The starting design is an 88-residue minibinder directed at a bacterial 2-hydroxychromene-2-carboxylate isomerase. All structures and binding effects described here are computed, and none rests on an experimental measurement.

Target sequence: MTANLPIKFYFAYTSPFTYLAMSPAYELEECYRVRLCFIPYGVNIRQVYGGEVEARDERNRRKLRYLYLDARRLAAERGLIIRPPKRIFSARFAFYGGMCAADQGLFRPYADRVFERFWKRELAVEDPAALAAILAEIGADTSKFRRYIADEAAEAKPRLKACFAEAEHDQVFGVPTFIIEQERFWGYDRIDWVKRKLDKLELRRDEESQASPKEQQD

Starting binder sequence: MSEWFESLSEDNQRALLDIVEDVIFDYAFAYLANEDADDDDADEFYDQAVDVIVELLDILIDLNPPSASQRRFLRDLVEERFDQFMRN

Modelled complex:
């Protein structure tokens, strides 16, 4: 009996490309014998290019506008809504809630609601009460999250620091990033390379875990 | 130049500047995508950016929360760097 290969997925709720990558990431667990370890990381897309292009190219503004247009186009294809946030938000309470949800096996229903409501501008992501309401909505116990908020230094902040330290150790510089057997795949547009890696490792699930052929309907 | 900033190790000075640039990139990305951006919130933007920077300084390099004067330095730095980014 073959255990699922753990692979790391570094994410941030405030990253539009991470939002786009969530459903394809879940599909990896359906199609391949893998288990995604979702790891919060809050440092962003600054290191897109190296060298002199990055240092002096006024075209960075044009590139950033294009990245947003591209994210919206991809979101529309997937039936997602991406409305740009009007300010910078701290996601640390959202990360704390996600850790509490994950401890109870409820990460996916939590993360899906946070991503969706944040990108629709319907979530006060910096308000612990709003995040506790999401936890309650999905049937999670909220007592640990309330303890995290009451005294962040006791467990929540050290736990988040450990996630960020792990990202630095893995040389992660942006999200979304997959790590498979020490190999990094950065960006939504690298998910096909993730699948190629998993196919090479012979981790694709048996055909019984996929849709039946339609030939029997004739 | 802040005496506090100059008192940091070279590694922490570099990390601080990298964090400032990361936060500015995040906002610039959202700002450029948002056709309805309202300039009335400029002061609030800088204060919010500083809040996120202070959080990341604590998480990434274990720097204690800054004093009021140190926050003012960060705010001035953010404003200067954001203006430079948006003009170029």
């Amino acid at each position: 009996m073959t255990a699922n290969l753990p692979i790391k997925f570094y994410f941030a709720y405030t990253s539009p490309f991470t939002y786009l990558a969530m459903s394809p990431a879940y599909e990896l667990e359906e199609c391949y014998r893998v288990r995604l370890c979702f790891i919060p990381y809050g440092v962003n897309i600054r290191q897109v290019y190296g060298g002199e292009v990055e240092a002096r190219d006024e075209r960075n503004r044009r590139k950033l506008r294009y990245l947003y247009l591209d994210a919206r186009r991809l979101a529309a294809e997937r039936g997602l809504i991406i409305r740009p946030p009007k300010r910078i938000f701290s996601a640390r309470f959202a990360f704390y809630g996600g850790m509490c949800a994950a401890d109870q096996g409820l990460f996916r229903p939590y993360a899906d609601r946070v991503f969706e409501r944040f990108w629709k501008r319907e979530l006060a992501v910096e308000d612990p009460a709003a995040l506790a309401a999401i936890l309650a909505e999905i049937g999670a116990d909220t007592s640990k999250f309330r303890r995290y908020i009451a005294d962040e230094a006791a467990e929540a902040k050290p736990r988040l620091k450990a996630c960020f330290a792990e990202a630095e150790h893995d040389q992660v510089f942006g999200v979304p990033t997959f790590i498979i057997e020490q190999e990094r795949f950065w960006g939504y547009d690298r998910i096909d390379w993730v699948k190629r890696k998993l196919d090479k490792l012979e981790l694709r699930r048996d055909e019984e875990s996929q849709a039946s052929p339609k030939e029997q309907q004739d | 130049m802040s005496e506090w900033f100059e008192s940091l190790s070279e590694d922490n000075q570099r990390a601080l500047l990298d964090i400032v640039e990361d936060v500015i990139f995040d906002y610039a990305f959202a700002y450029l995508a948002n056709e309805d951006a309202d300039d009335d919130d400029a002061d609030e933007f800088y204060d919010q950016a500083v809040d996120v920077i202070v959080e990341l300084l604590d998480i990434l390099i274990d720097l204690n929360p800054p004093s009021a004067s140190q926050r003012r330095f960060l705010r001035d730095l953010v404003e200067e760097r954001f203006d430079q980014f948006m003009r170029n």

Residues belong to the binder unless labelled as the target's. Helix 2 places D18 and D22 in salt bridges with target R46 and sets F29 against target P16, L64, L67 and Y68. Helix 3 pairs E55 with target S90 and R92 and rests I59 and L60 on target F164, while nearby D58 and D62 meet target lysines. On helix 4, F85 touches target L64. Each step is compared with the best design so far, and its changes are carried forward only if it does better.

Step 1, I59F+L60M, is predicted to impair binding. On helix 3, F59 keeps the contacts with target K161 and F164 and extends to target K157 and L160. However, M60 loses the leucine's hold on target F164, and D58 loses its salt bridge to target K161. The larger ring may crowd its neighbours, although the two changes cannot be separated.

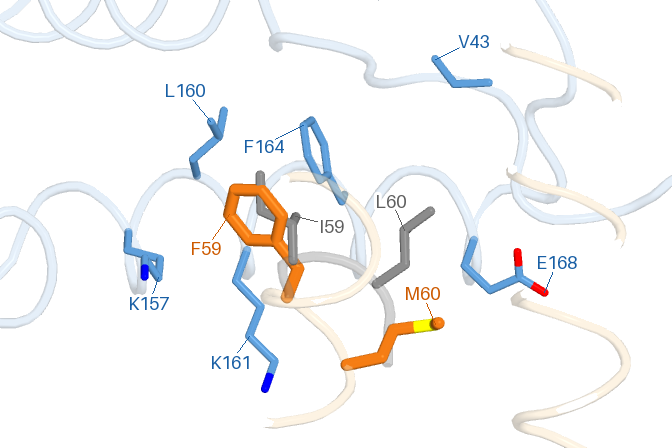
I59F+L60M near target K157, L160, K161 and F164, with old side chains gray, new ones orange and target residues blue. Throughout, dashed lines are the polar contacts of just the one model drawn; the description keeps to bonds found in a majority of the models.

Step 2 makes N88S, which is predicted to be tolerated but brings no gain. The C-terminal asparagine only grazes target R61, and serine stays similarly peripheral, near target E58 and R61. Contacts of E21 with target R46 and of D26 with target N44 disappear at no evident cost.

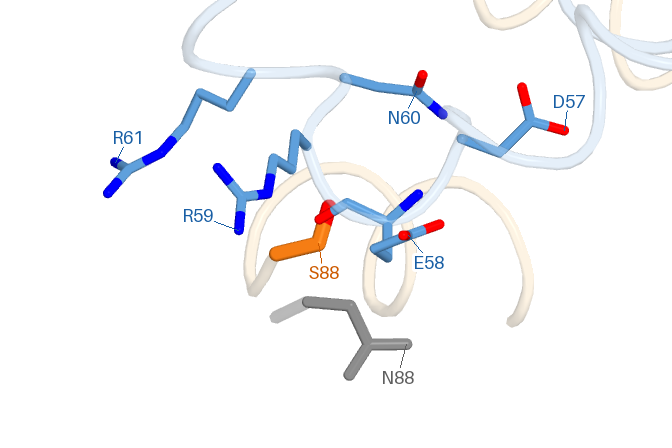
N88S with target D57, E58 and R61.

With Q48R in step 3, the modelled interface is about as good as before. This helix 3 position still lies against target R87. Arginine adds a salt bridge to target E126 but also puts two positive charges close together, and the effects may cancel.

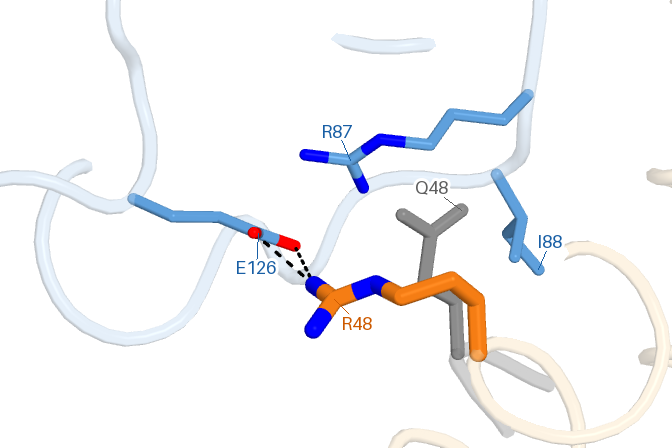
Q48R with target R87, I88 and E126.

Step 4, D18N+E21L, is predicted to be advantageous and gives a new best design so far. Both helix 2 acids leave target R46: N18 gives up the salt bridge and lies against target Q47, while L21 just reaches target G51. D26 loses target N44, but F85 gains a contact with target R61 and the N88 backbone hydrogen-bonds to it. The pairing with target R46 thus appears dispensable, and neutral side chains may let the helix settle more favorably.

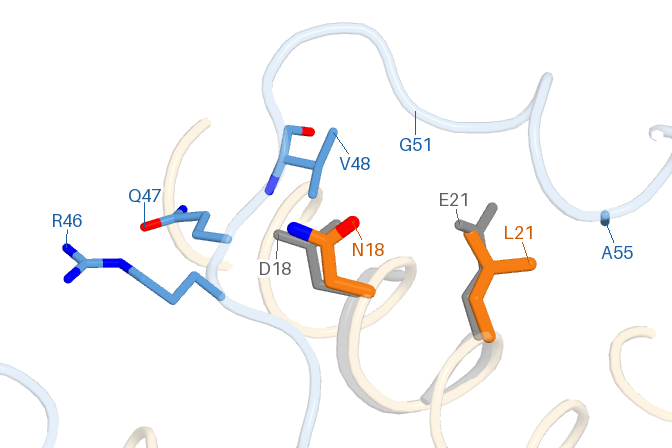
D18N+E21L with target R46, Q47 and G51.

A30R+L60P, in step 5, is predicted to be severely damaging, and the binder can no longer be placed reliably. A30 had fitted against target P85, and L60 against target V43 and F164. Arginine may be too large for the first site, and proline may distort helix 3 at the second. Either could account for the result.

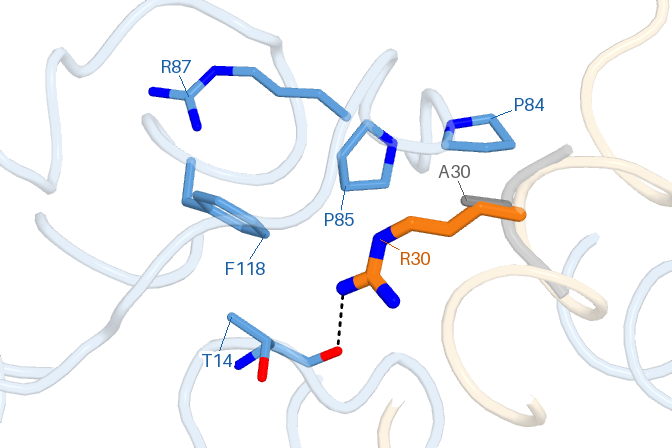
A30R with target P84, P85 and R87.

In step 6, N88E improves the modelled interface and is carried forward. The backbone hydrogen bond to target R61 is lost, and the glutamate makes only marginal contact with that residue. Longer-range attraction to the arginine is possible, but the contacts do not explain the gain.

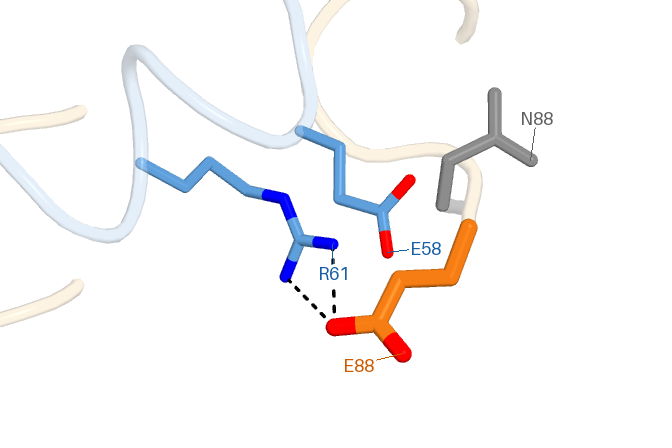
N88E with target E58 and R61.

Step 7 combines D22I+Y27I+Q48I+F85K and is predicted to impair binding greatly. No dependable binding arrangement emerges. The replaced residues had touched target V43 (D22), I88 (Y27), R87 (Q48), and N60, R61 and L64 (F85). Lysine at 85 removes an aromatic surface and brings positive charge toward target R61, a plausible liability that this combination does not isolate.

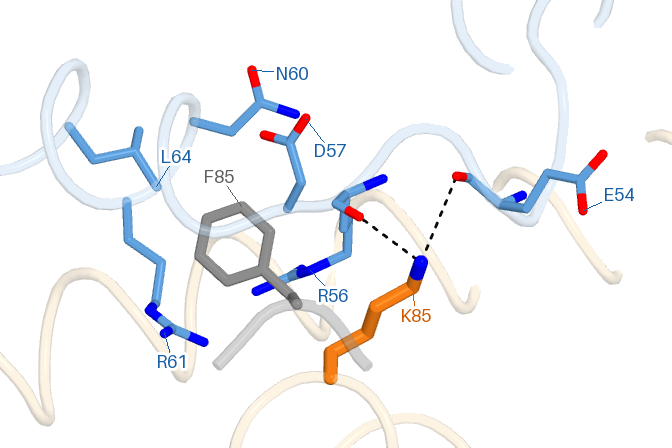
F85K with target N60, R61 and L64.

The modelled interface deteriorates sharply with R14E+N18D+E55S+I59F in step 8, leaving the binder's position uncertain. R14 had been peripheral, but N18 had hydrogen-bonded to the backbone of target I45 and Q47, E55 had engaged target S90 and R92, and I59 had lain against target K161 and F164. Aspartate lacks the amide's hydrogen-bond donor and serine cannot form a salt bridge, so several losses may add up.

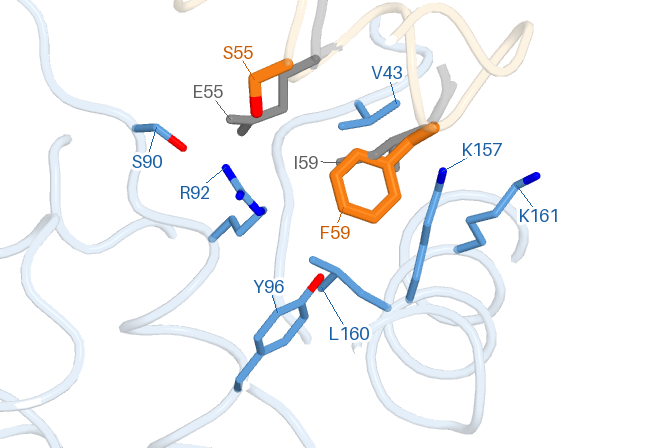
I59F and E55S with target S90, R92, K157 and K161.

Step 9, D22Q+Y27N+F29P+E88S, is predicted to improve binding, and all four changes are retained. Q22 keeps the contact with target V43 and adds a hydrogen bond to the backbone of target N44, which an amide can donate and a carboxylate cannot. N27 still touches target I88. P29 gives up target P16 but stays against target L64, L67 and Y68, and A30 now also reaches target Y68. S88 touches target D57 and restores the backbone hydrogen bond to target R61. Q48 gains a hydrogen bond to the backbone of target I88, while N34 and M86 lose contacts. Smaller residues at 27 and 29 may allow a closer fit, but the credit belongs to the combination.

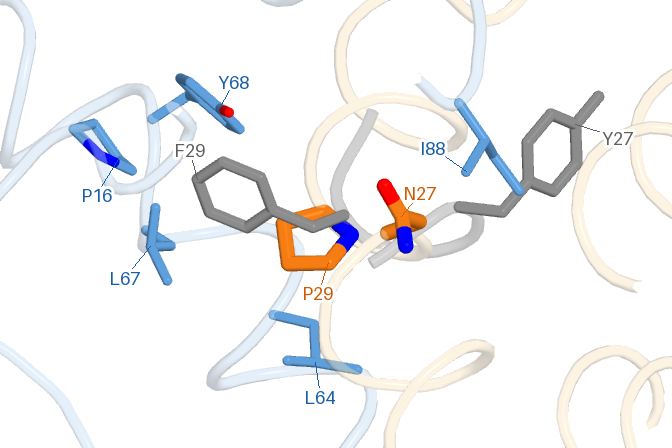
F29P and Y27N with target P16, L64, L67, Y68 and I88.

N18S, in step 10, leaves predicted binding essentially unchanged and is not adopted. Asparagine had hydrogen-bonded to the backbone of target I45. Serine still touches that residue but bonds to the backbone of target N44 and Q47, and L21 gains target Y49. This loop seems to accept either compact, neutral hydrogen-bonding side chain.

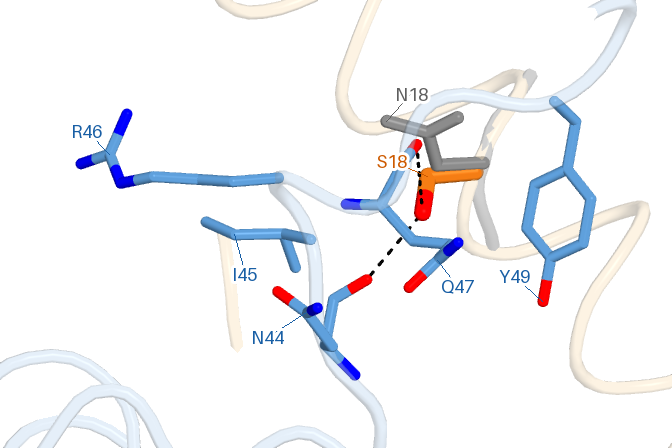
N18S with target N44, I45 and Q47.

Step 11 introduces E55D+L56M, and the modelled interface deteriorates. D55 preserves the hydrogen bond to target S90 and the salt bridge to target R92, but no longer lies along the arginine. At the next position on helix 3, methionine trades target V43 for target F164. I59 shifts from target K157 toward L160, and Q22 loses some contact with target N44. The shorter acid or the altered nonpolar fit could be responsible.

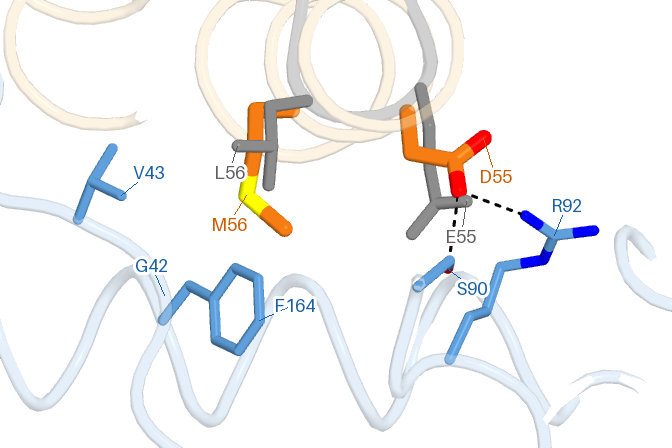
E55D+L56M with target V43, S90, R92 and F164.

Y31F+Q48G is predicted to be tolerated in step 12, without displacing the best design so far. Neither aromatic residue at 31 makes lasting contact with the target. Glycine at 48 loses the hydrogen bond to the backbone of target I88 and most contact with target R87 and I88. Meanwhile, A15 and N18 move from target I45 to target Y49 and V48, respectively. Together with Q48R, this suggests that the glutamine contributes little.

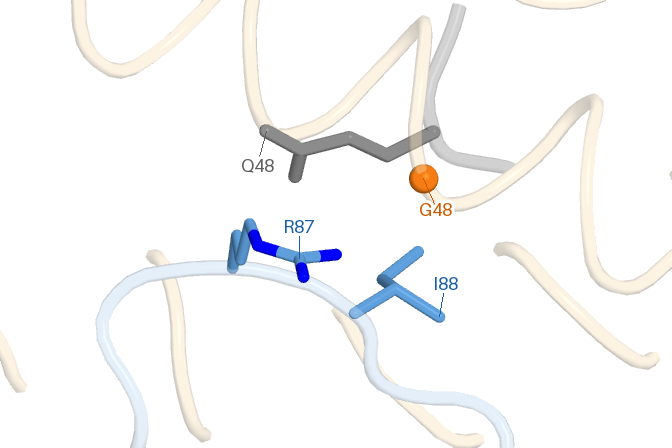
Q48G with target R87 and I88.

For F25I+A49V in step 13, the predicted effect is strongly damaging. F25, on helix 2, had rested on target V53 and L64, whereas I25 contacts target R59 instead. V49, on helix 3, presses more fully against target I88 than alanine did. The binder shifts, and A15 and N18 leave target I45. Loss of the broad aromatic ring may unseat the helix, though added bulk at 49 could also push it out of place.

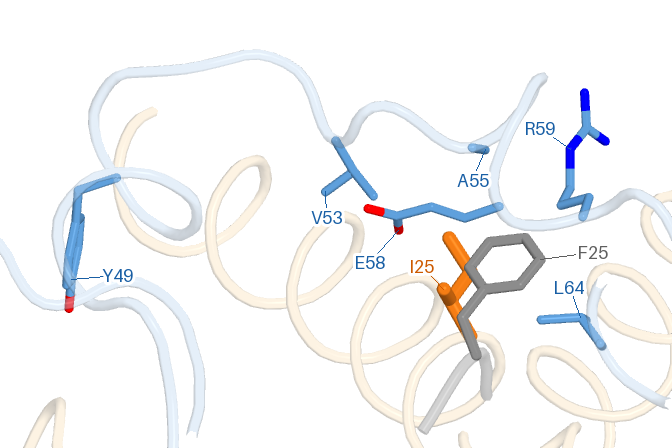
F25I with target V53, R59 and L64.

Step 14, I61L, has no appreciable effect on the modelled interface and is not retained. Both isomers sit on helix 3 at the fringe of target I45, which probably makes their branching unimportant. N18 loses some contact with target I45, and the S88 backbone loses its hydrogen bond to target R61.

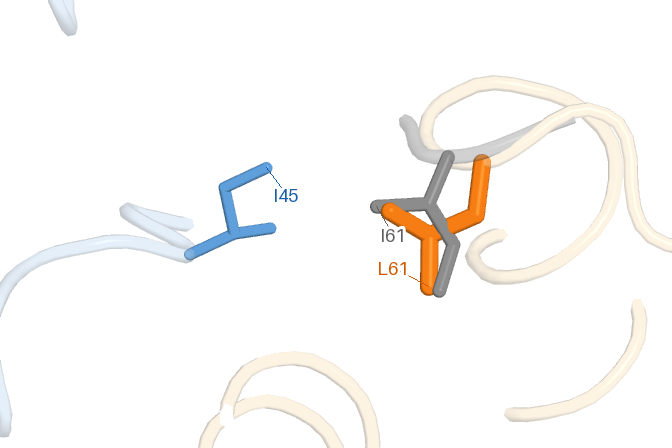
I61L with target I45.

In step 15, N18Y+A30L+A33E+A49Y is predicted to be highly damaging, with no trustworthy placement of the binder. Every change enlarges a side chain near the target. N18 had bonded to the backbone of target I45, A30 and A33 had fitted among target Y68, P84 and P85, and A49 had been just within reach of target I88. Crowding is a reasonable inference, but its location is unresolved.

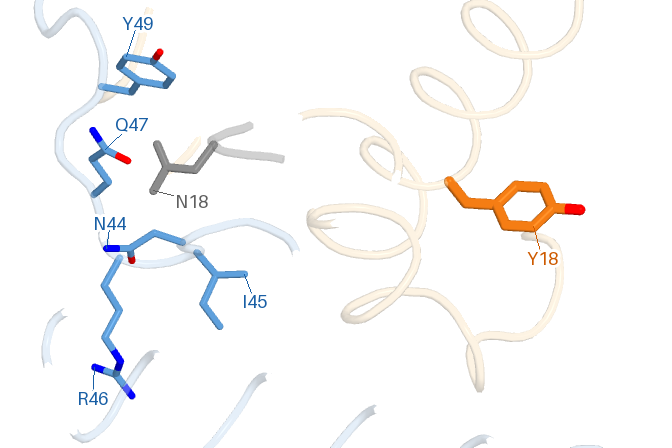
N18Y, laid onto the earlier design's pose, with target N44, I45, R46 and Q47.

Step 16 makes E55D alone, and it is predicted to impair binding. As in step 11, aspartate keeps the hydrogen bond to target S90 and the salt bridge to target R92 but loses the close packing against the arginine. The S88 backbone also loses its bond to target R61. Since the charge is unchanged, glutamate's extra methylene probably matters for reach and fit.

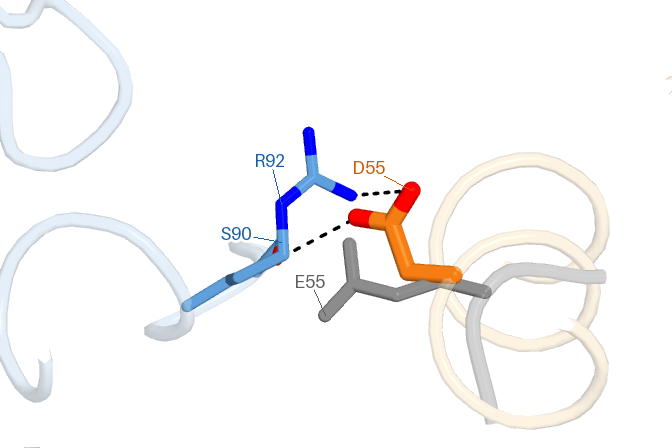
E55D with target S90 and R92.

With I59E+F85K in step 17, the modelled interface deteriorates markedly. I59 had lain against target K157, K161 and F164, whereas E59 only brushes target K161 and forms no salt bridge. K85 leaves target N60, R61 and L64 for a hydrogen bond to the backbone of target E54. L60 loses target F164 and Q22 loses target N44, losses that a new salt bridge from D36 to target K86 does not offset. Both sites appear to favor nonpolar surface despite the charged residues around them, though neither change is isolated.

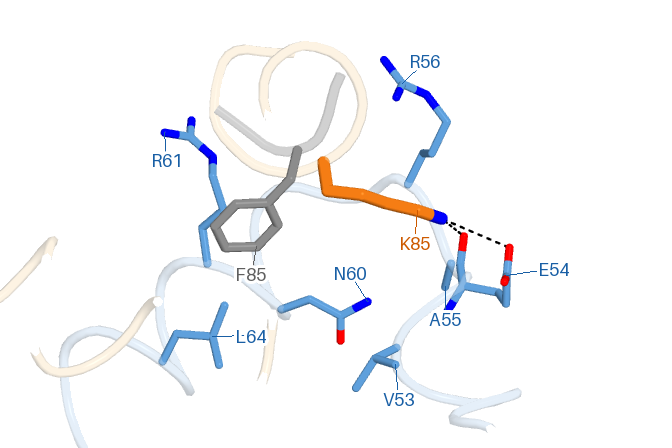
F85K with target E54, N60, R61 and L64.

The best design overall is the one from step 9, which differs from the start by D18N+E21L+D22Q+Y27N+F29P+N88S. Its interface is modelled with confidence, and it is predicted to bind far better than the starting design.

Final binder sequence: MSEWFESLSEDNQRALLNIVLQVIFDNAPAYLANEDADDDDADEFYDQAVDVIVELLDILIDLNPPSASQRRFLRDLVEERFDQFMRS

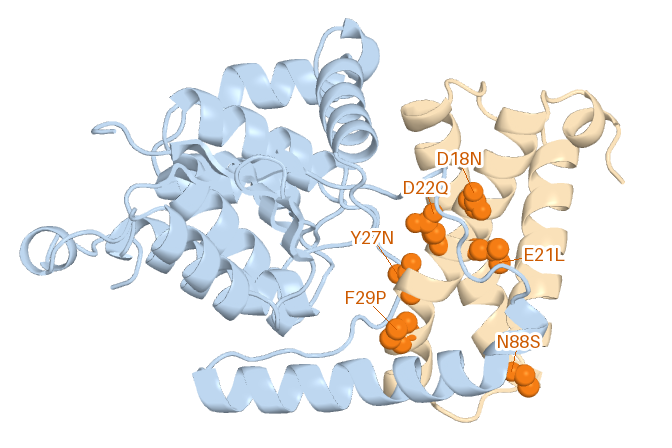
The whole final complex, with the target pale blue, the binder pale orange and side chains that differ from the start as orange spheres.

Against this target, the predictions favor nonpolar contacts bordered by well-placed polar groups. Helix 2 does best with neutral hydrogen-bond donors, asparagine or serine at 18 and glutamine at 22, facing the backbone of target N44 to Q47. It also carries L21 and F25 against target V53, and compact P29, A30 and A33 against the surface running from target L64 and Y68 to P84 and P85. Helix 3 needs the length of glutamate at 55 for target S90 and R92. It appears to prefer aliphatic residues at 56, 59 and 60 for target V43 and F164, with D58 and D62 meeting target K157 and K161. On helix 4, F85 covers target R61 and L64. Positions 31, 48 and 61 accept some variation, and serine at 88 gives no predicted gain by itself.

The predictions argue most directly against shortening E55. With less certainty, because these changes came in groups, they also disfavor bulk at 30, 33 and 49, charge or an aromatic ring at 59, proline at 60, and loss of the rings at 25 and 85.